Researcher: This site on Alicyclobacillus 5-formyltetrahydrofolate cyclo-ligase mixes arginines and polar helix residues with loops bearing hydrophobic side chains. How should a nanobody meet both?

Target: MAVNPREDKQRWRSQMLRLRQTLTVPERQYKDEQICGILESFLLSRSWPVPHSIGLYRSMRGEVNLFSLLERPSLAKWIFAFPAVESEENRQMRFYRAAKEEDFQTGHYGIREPLRNEQNAVEPQNFALLLVPGLAFTESGVRLGYGGGYYDRVLAVLPPSVLKIGVLYAVQRVADLPAEAHDVRMDMLLDENGVVSCCMP

Starting nanobody: EVKLVESGGGLVQPGGSLRLSCAASGSASKLFTMGWYRQTPGKQRDLVADIDGRGVINYGDSVKGRFTISRDNTKNTVYLQMNSLKPEDTAVYYCYGETVDGDQYWGQGTQVTVSS

This is the structural model for those sequences.
């Protein structure tokens, strides 16, 4: 049945996009706040390498919205960095510090990206952790992305010291997904029910 | 406000081709994703193809290899080239658009009929 992983991924993307569209705005807002609270507690409960830096994303298309994390006084010492597309041809993103809405610009289609000031650039290799969006995740850390390859490129160059956390609504957790040998797995999953380590395959 | 207007539907023989167009007007520059869904009587709408503002394309399984979606951002128009049409492609085809905030817009639909 599933002898072509690329065709399987496209079928899964269609299904998961429909599923995520069934969540109402109030449901998402409630779950987003729960997830942000869980993430805040997780960050506070552990020791992290200095400087305390975290790769976030600006939510789109019904993704979990983590932006309220920037307003948490308990996290004032953390450096938050967000991606901006550097090259669409090469599917490259760079990360830049941003602390508030004024540090973002509205681009084509209303996409919010951080201002590209070189003094604010943060190399992903230096993150304590990277929060990774996707359409679906398995308990073993397989991620189904949107098909653009942007996060795959970032993930491929991360040292093991950077904790990779897939961020999802619980309904996006699935039992199995097609995986290719070179796909980078998540270390942990974060949803409105908690943060858990991914199991070994 | 965004308005989506489809064109190009009609009757075609099996093996034939059609090209659908969907022009977006109003606040159309805010549409991150544009695409097509189709619906046969008694079934829910199924994704045919979509394309986002970064050029990422998704196709439904039954149309991959036969249909090609493209987008002209200067005209806020999305196109669906449908080749090798089969009777099971008979459906109402709806243009679809979505902003980065998740606001959804739908056209009125255009009938495609593939008669044997």
């Amino acid at each position: 049945m599933a002898v072509n992983p690329r065709e399987d991924k496209q079928r899964w993307r269609s299904q998961m996009l429909r599923l995520r569209q069934t969540l109402t705005v109030p449901e998402r807002q409630y779950k987003d706040e729960q997830i942000c609270g869980i993430l805040e507690s997780f960050l506070l409960s552990r020791s992290w390498p200095v400087p305390h830096s975290i790769g976030l994303y600006r939510s789109m298309r019904g993704e979990v919205n983590l932006f309220s994390l920037l307003e948490r006084p308990s996290l004032a010492k953390w450096i938050f960095a967000f991606p901006a597309v550097e090259s669409e041809e090469n599917r490259q993103m760079r990360f830049y510090r941003a602390a508030k809405e004024e540090d973002f610009q509205t681009g084509h289609y209303g996409i919010r990206e951080p201002l590209r000031n070189e003094q604010n650039a943060v190399e992903p290799q230096n993150f304590a952790l990277l929060l990774v969006p996707g359409l679906a995740f398995t308990e073993s850390g397989v991620r189904l992305g949107y098909g653009g390859g942007y996060y795959d490129r970032v993930l491929a160059v991360l040292p093991p010291s950077v904790l990779k956390i897939g961020v999802l609504y619980a309904v996006q957790r699935v039992a199995d997904l097609p995986a290719e040998a070179h796909d980078v797995r998540m270390d942990m999953l974060l949803d409105e029910n908690g943060v858990v380590s991914c199991c070994m395959p | 406000e965004v308005k989506l207007v489809e064109s190009g539907g009609g009757l075609v023989q099996p093996g034939g081709s059609l090209r659908l167009s969907c022009a977006a007007s109003g606040s159309a520059s805010k549409l991150f994703t544009m695409g097509w869904y189709r619906q046969t009587p008694g079934k829910q709408r199924d994704l045919v193809a979509d394309i986002d503002g970064r050029g990422v394309i998704n196709y439904g399984d039954s149309v991959k290899g036969r249909f090609t979606i493209s987008r002209d951002n200067t005209k806020n128009t999305v196109y669906l080239q449908m080749n090798s049409l089969k009777p099971e492609d008979t459906a109402v085809y709806y243009c679809y658009g979505e902003t980065v905030d998740g606001d959804q817009y739908w056209g009125q639909g255009t009938q495609v009929t593939v008669s044997s």

Modeller: The structures and outcomes here are all computed, with no experiment behind them. Nanobody numbering is sequential, and each round is compared with the best design so far, the parent sequence.

Researcher: Does Q104->E in CDR3 increase binding, decrease it or leave it unchanged?

Modeller: Essentially unchanged, by prediction. Either side chain only grazes target Q21, so the new charge has little to engage. The parent sequence stays.

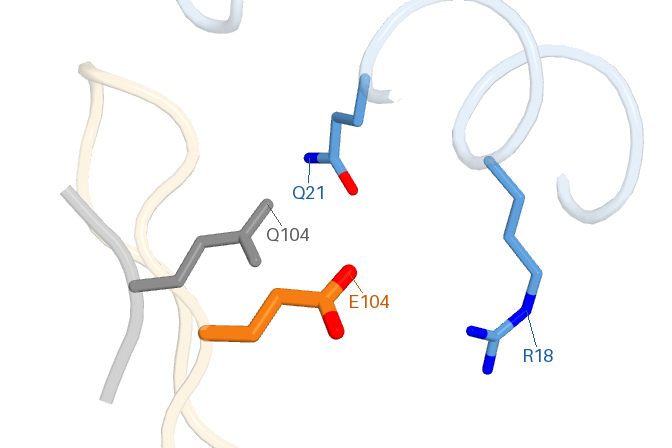
Q104->E near target R18 and Q21, with the old side chain gray, the new one orange and target residues blue. Here and below, any dashes link polar atoms that lie close in one sampled model; some don't hold up in repeat predictions, and the text doesn't count them.

Researcher: Is Y96->W in CDR3 affinity-enhancing, affinity-reducing or neutral?

Modeller: Predicted neutral, and not kept. Tryptophan loses tyrosine's hydrogen bond to target Q21, while binder E98 gains a salt bridge to target R61, perhaps compensating.

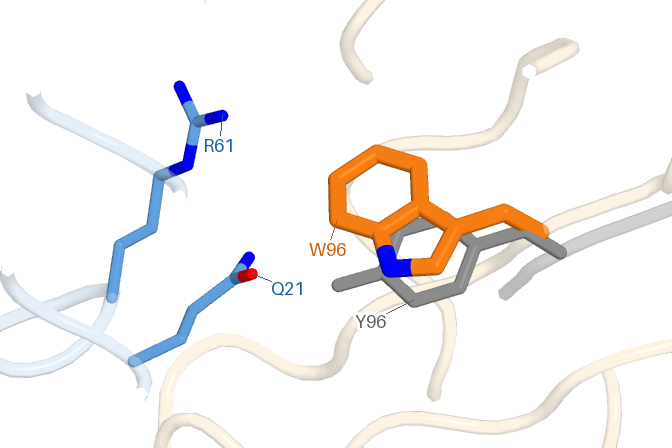
Y96->W with target Q21 and R61.

Researcher: Does R54->F in CDR2 give a tighter or looser binder?

Modeller: Tighter, in the model. The salt bridge to target E113 goes, but F54 packs against target I111 and Y150 and makes a backbone hydrogen bond with R91. Burying a ring apparently outweighs the ion pair. This becomes the parent sequence.

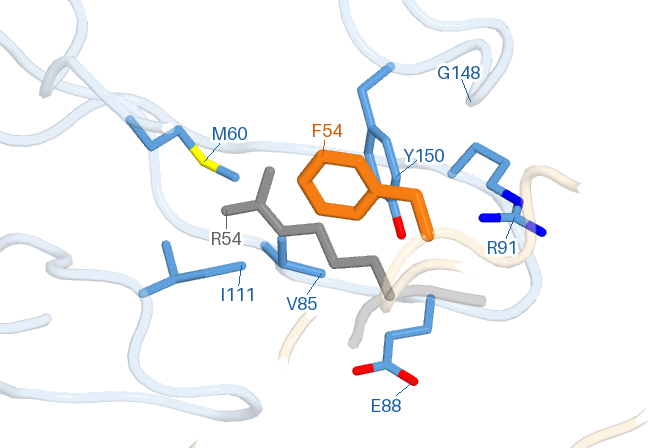
R54->F among target residues including R91, I111 and Y150.

Researcher: Any benefit from K30->I in CDR1 with F54->Y and N58->Y in CDR2?

Modeller: No predicted benefit or harm. Y54 keeps phenylalanine's contacts, position 30 stays peripheral, and Y58 settles against target S14. None is carried forward.

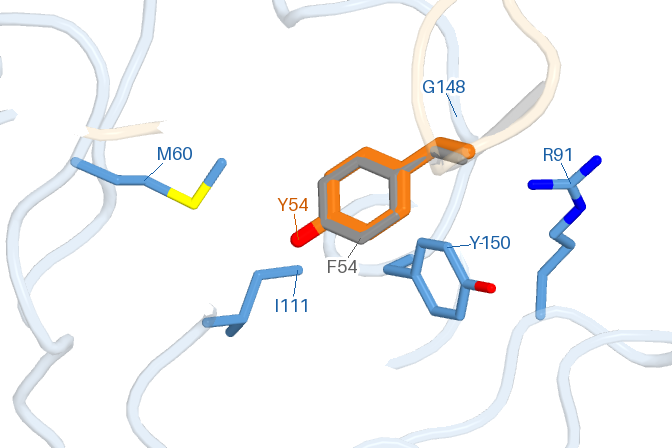
F54->Y with target M60, R91, I111, G148 and Y150.

Researcher: How do S29->N in CDR1, F54->K and N58->R affect binding?

Modeller: Predicted binding drops sharply, with no reliable placement of the nanobody, so all are discarded. Losing the ring and adding positive charge near target arginines could both hurt, but the mutations cannot be separated.

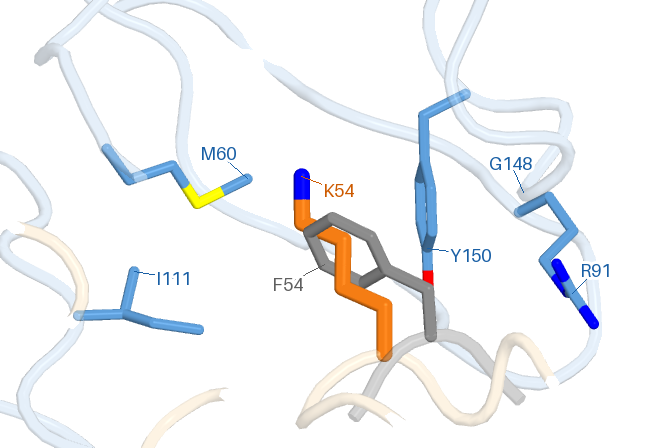
F54->K with target M60, R91, I111, G148 and Y150.

Researcher: How would you classify F32->G in CDR1?

Modeller: Strongly affinity-reducing in the prediction, with no dependable pose. F32 lies against target M60, R61, Y109 and I111, and glycine presumably leaves that space empty. F32 stays.

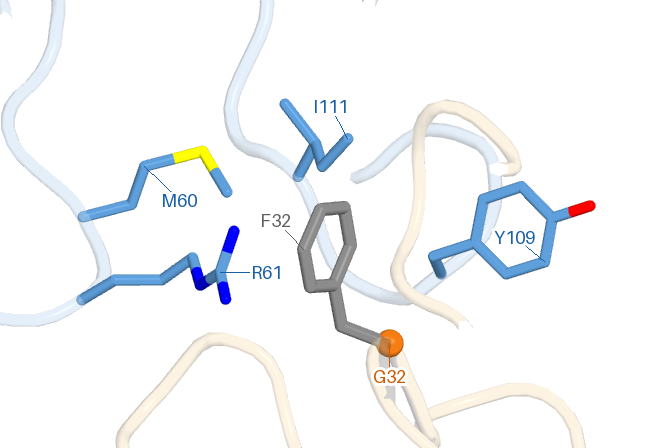
F32->G laid onto the earlier design's pose, with target M60, R61, Y109 and I111.

Researcher: Tighter or looser with G53->S and F54->Q in CDR2, plus V100->Y in CDR3?

Modeller: Predicted to be far looser, and dropped. No convincing complex forms. The set removes the ring at 54 and enlarges both G53, near target Y109, and V100, against target M60, so blame is unclear.

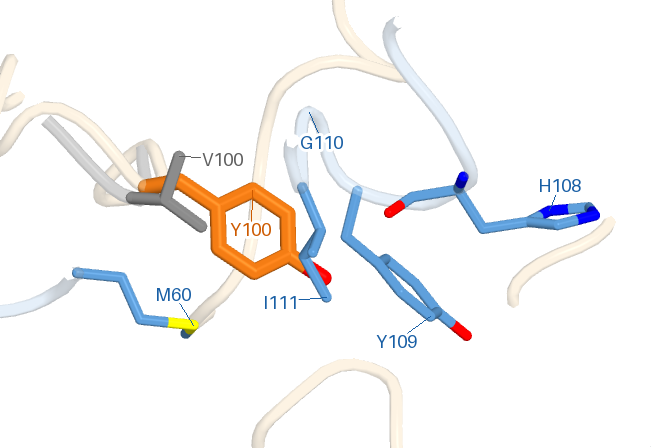
V100->Y laid onto the earlier design's pose, with target M60 and H108 through I111.

Researcher: Does G55->I in CDR2 help?

Modeller: No, it is a predicted liability, so glycine stays. Both residues merely brush target R91, which explains little. The loop may need glycine's backbone freedom.

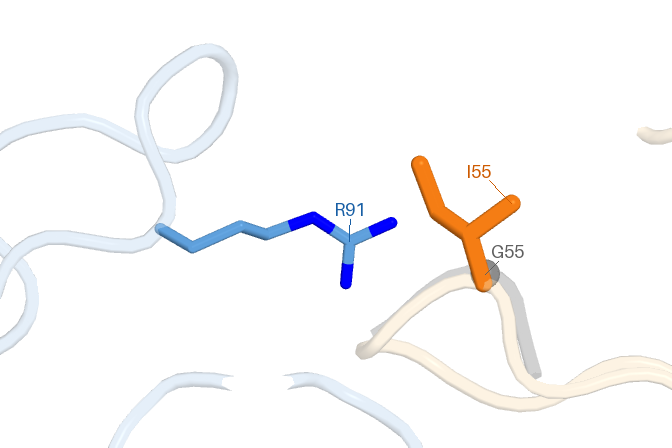
G55->I beside target R91.

Researcher: What does F54->Q do alone?

Modeller: It decreases predicted binding. Glutamine keeps the contacts with target R91 and Y150 but loses I111. A polar side chain seems to suit this spot less than a ring, and F54 stays.

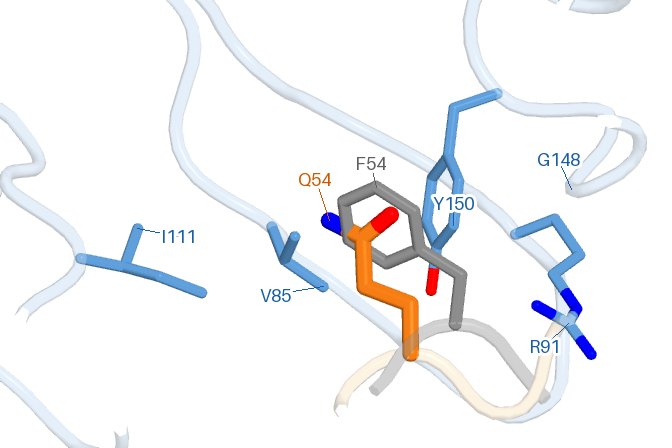
F54->Q with target V85, R91, I111, G148 and Y150.

Researcher: Is V100->S enhancing, reducing or neutral?

Modeller: Strongly reducing, by prediction, with no trustworthy pose. Valine packs against target M60 while its backbone hydrogen bonds to that of R61. Serine could make that bond too, so lost hydrophobic packing is the likelier cause. Valine stays.

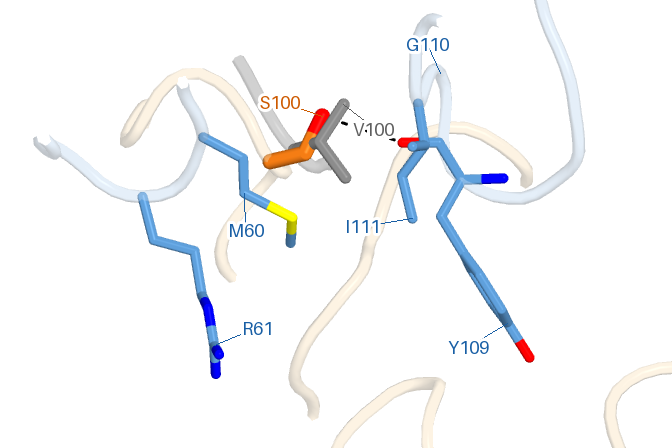
V100->S with target M60, R61, Y109, G110 and I111.

Researcher: Is G102->L in CDR3 tighter or looser?

Modeller: Modelled as tighter. Glycine has no consistent contact, whereas leucine rests against target Q21 and R61, probably using the carbon stretches of those polar side chains. F54 loses its packing on target I111, yet this becomes the parent sequence.

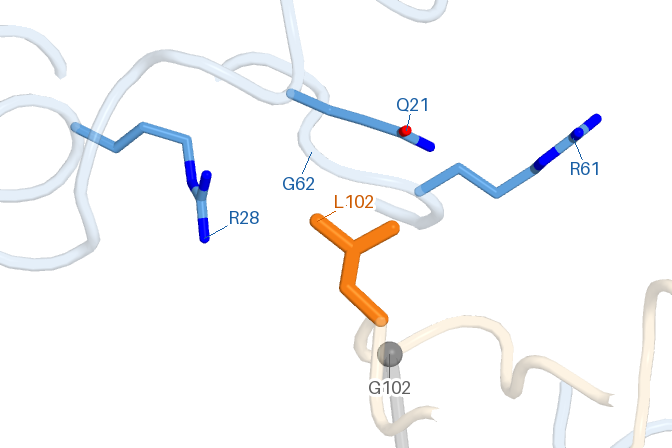
G102->L with target Q21, R28, R61 and G62.

Researcher: Anything gained from I57->K in CDR2?

Modeller: No predicted gain or loss. Both side chains make only glancing contact with target Q10, and the parent sequence stands.

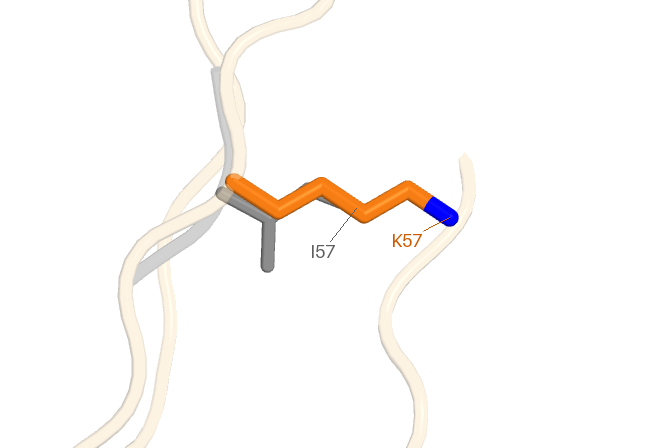
I57->K, with no target residue close enough to draw.

Researcher: Does L31->A in CDR1 change binding?

Modeller: It is predicted to stay about the same. Either residue hardly reaches target Y109, so leucine's bulk seems dispensable. The mutation is not kept.

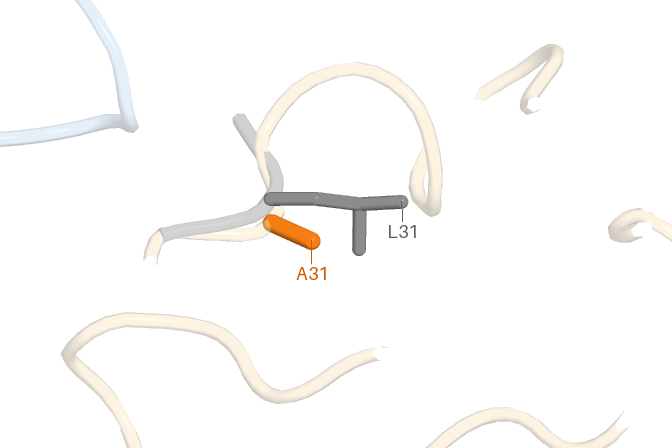
L31->A, with no target residue near enough to show.

Researcher: How would you classify K30->L, I57->K and N58->Y together?

Modeller: Affinity-enhancing in the model, and all join the parent sequence. Y58 trades asparagine's hydrogen bond to target S14 for packing on Q10 and S14. K57 makes a backbone hydrogen bond with Q10, while L30 stays peripheral. I57->K is neutral alone, as is the earlier set containing N58->Y, so no single mutation can take the credit.

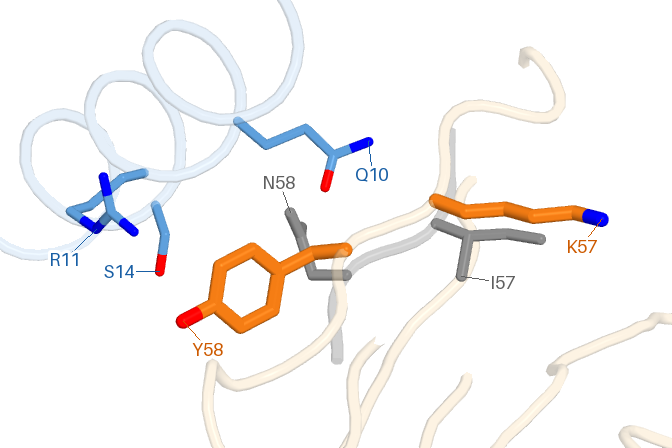
N58->Y and I57->K with target Q10, R11 and S14.

Researcher: Tighter or looser with F32->I, Y58->T and L102->W?

Modeller: Much looser, by prediction, so none is kept. I32 retains target R61 and Y109 but loses M60 and I111, and T58 gives up packing on Q10 and S14. W102 adds contact with target G62. The lost packing plausibly dominates, though no mutation is isolated.

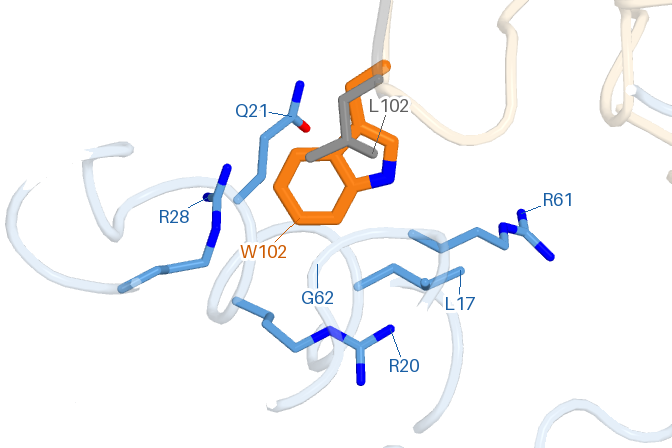
L102->W among target residues including Q21, R61 and G62.

Researcher: Any benefit from T33->H in CDR1?

Modeller: None; predicted binding worsens, so threonine stays. Histidine packs against target R61, which threonine only skims, while binder Y58 shifts from target Q10 to R13 and L17. The larger side chain may disturb the fit, though the contacts do not settle it.

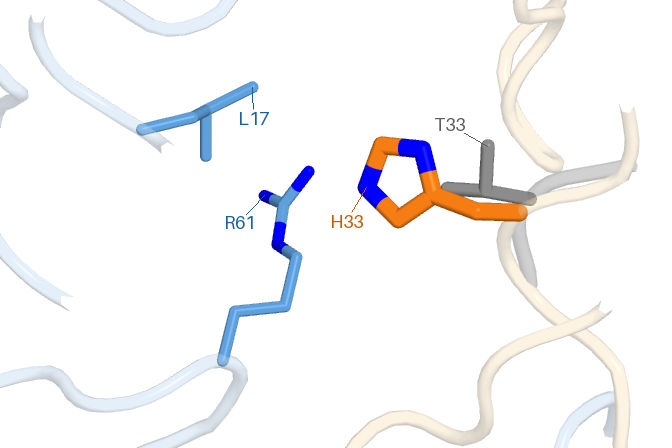
T33->H with target L17 and R61.

Researcher: What is the effect of F32->E?

Modeller: A large predicted decrease, with no credible pose, and it is discarded. Although target R61 is nearby, a carboxylate probably cannot replace the ring against M60, Y109 and I111.

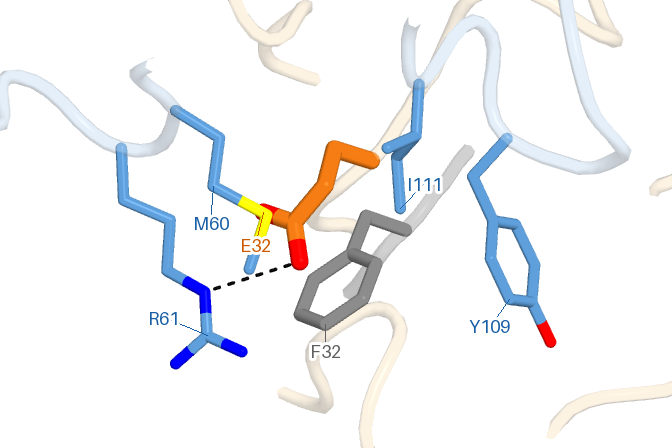
F32->E with target M60, R61, Y109 and I111.

Researcher: Which design is best overall?

Modeller: The one carrying K30->L, R54->F, I57->K, N58->Y and G102->L. It is predicted to bind far better than the start, though its modelled interface is only moderately certain.

Final nanobody: EVKLVESGGGLVQPGGSLRLSCAASGSASLLFTMGWYRQTPGKQRDLVADIDGFGVKYYGDSVKGRFTISRDNTKNTVYLQMNSLKPEDTAVYYCYGETVDLDQYWGQGTQVTVSS

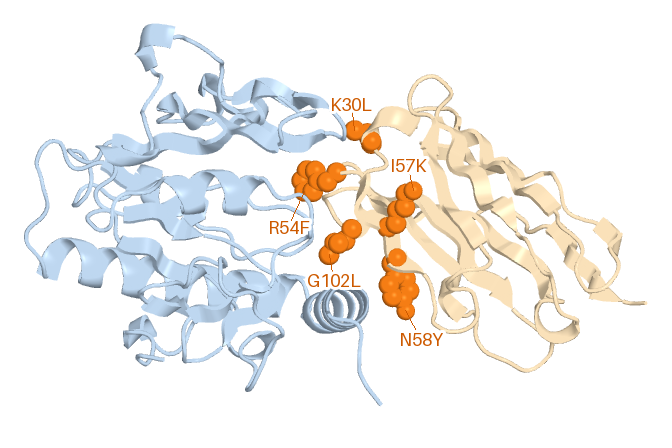
The final complex, with the target pale blue, the binder pale orange and side chains differing from the start as orange spheres.

Researcher: So what does this target want from a binder?

Modeller: The predictions favor hydrophobic packing on the target's M60, Y109 and I111 patch, supplied by binder F32 and V100. They also favor an aromatic ring at 54 against target Y150, and leucine at 102 against target Q21 and R61. Y58 on the Q10 and S14 helix is supported only in combination. Around these, binder D52 and D61 form salt bridges with target R61 and R11, and binder N73 and E98 hydrogen bond to target Y109 and Q21, though none of these is mutated to test it.

The predictions argue against shrinking or charging position 32, serine at 100, arginine or glutamine at 54, isoleucine at 55 and histidine at 33. The single mutations at 31, 57, 96 and 104 make little predicted difference.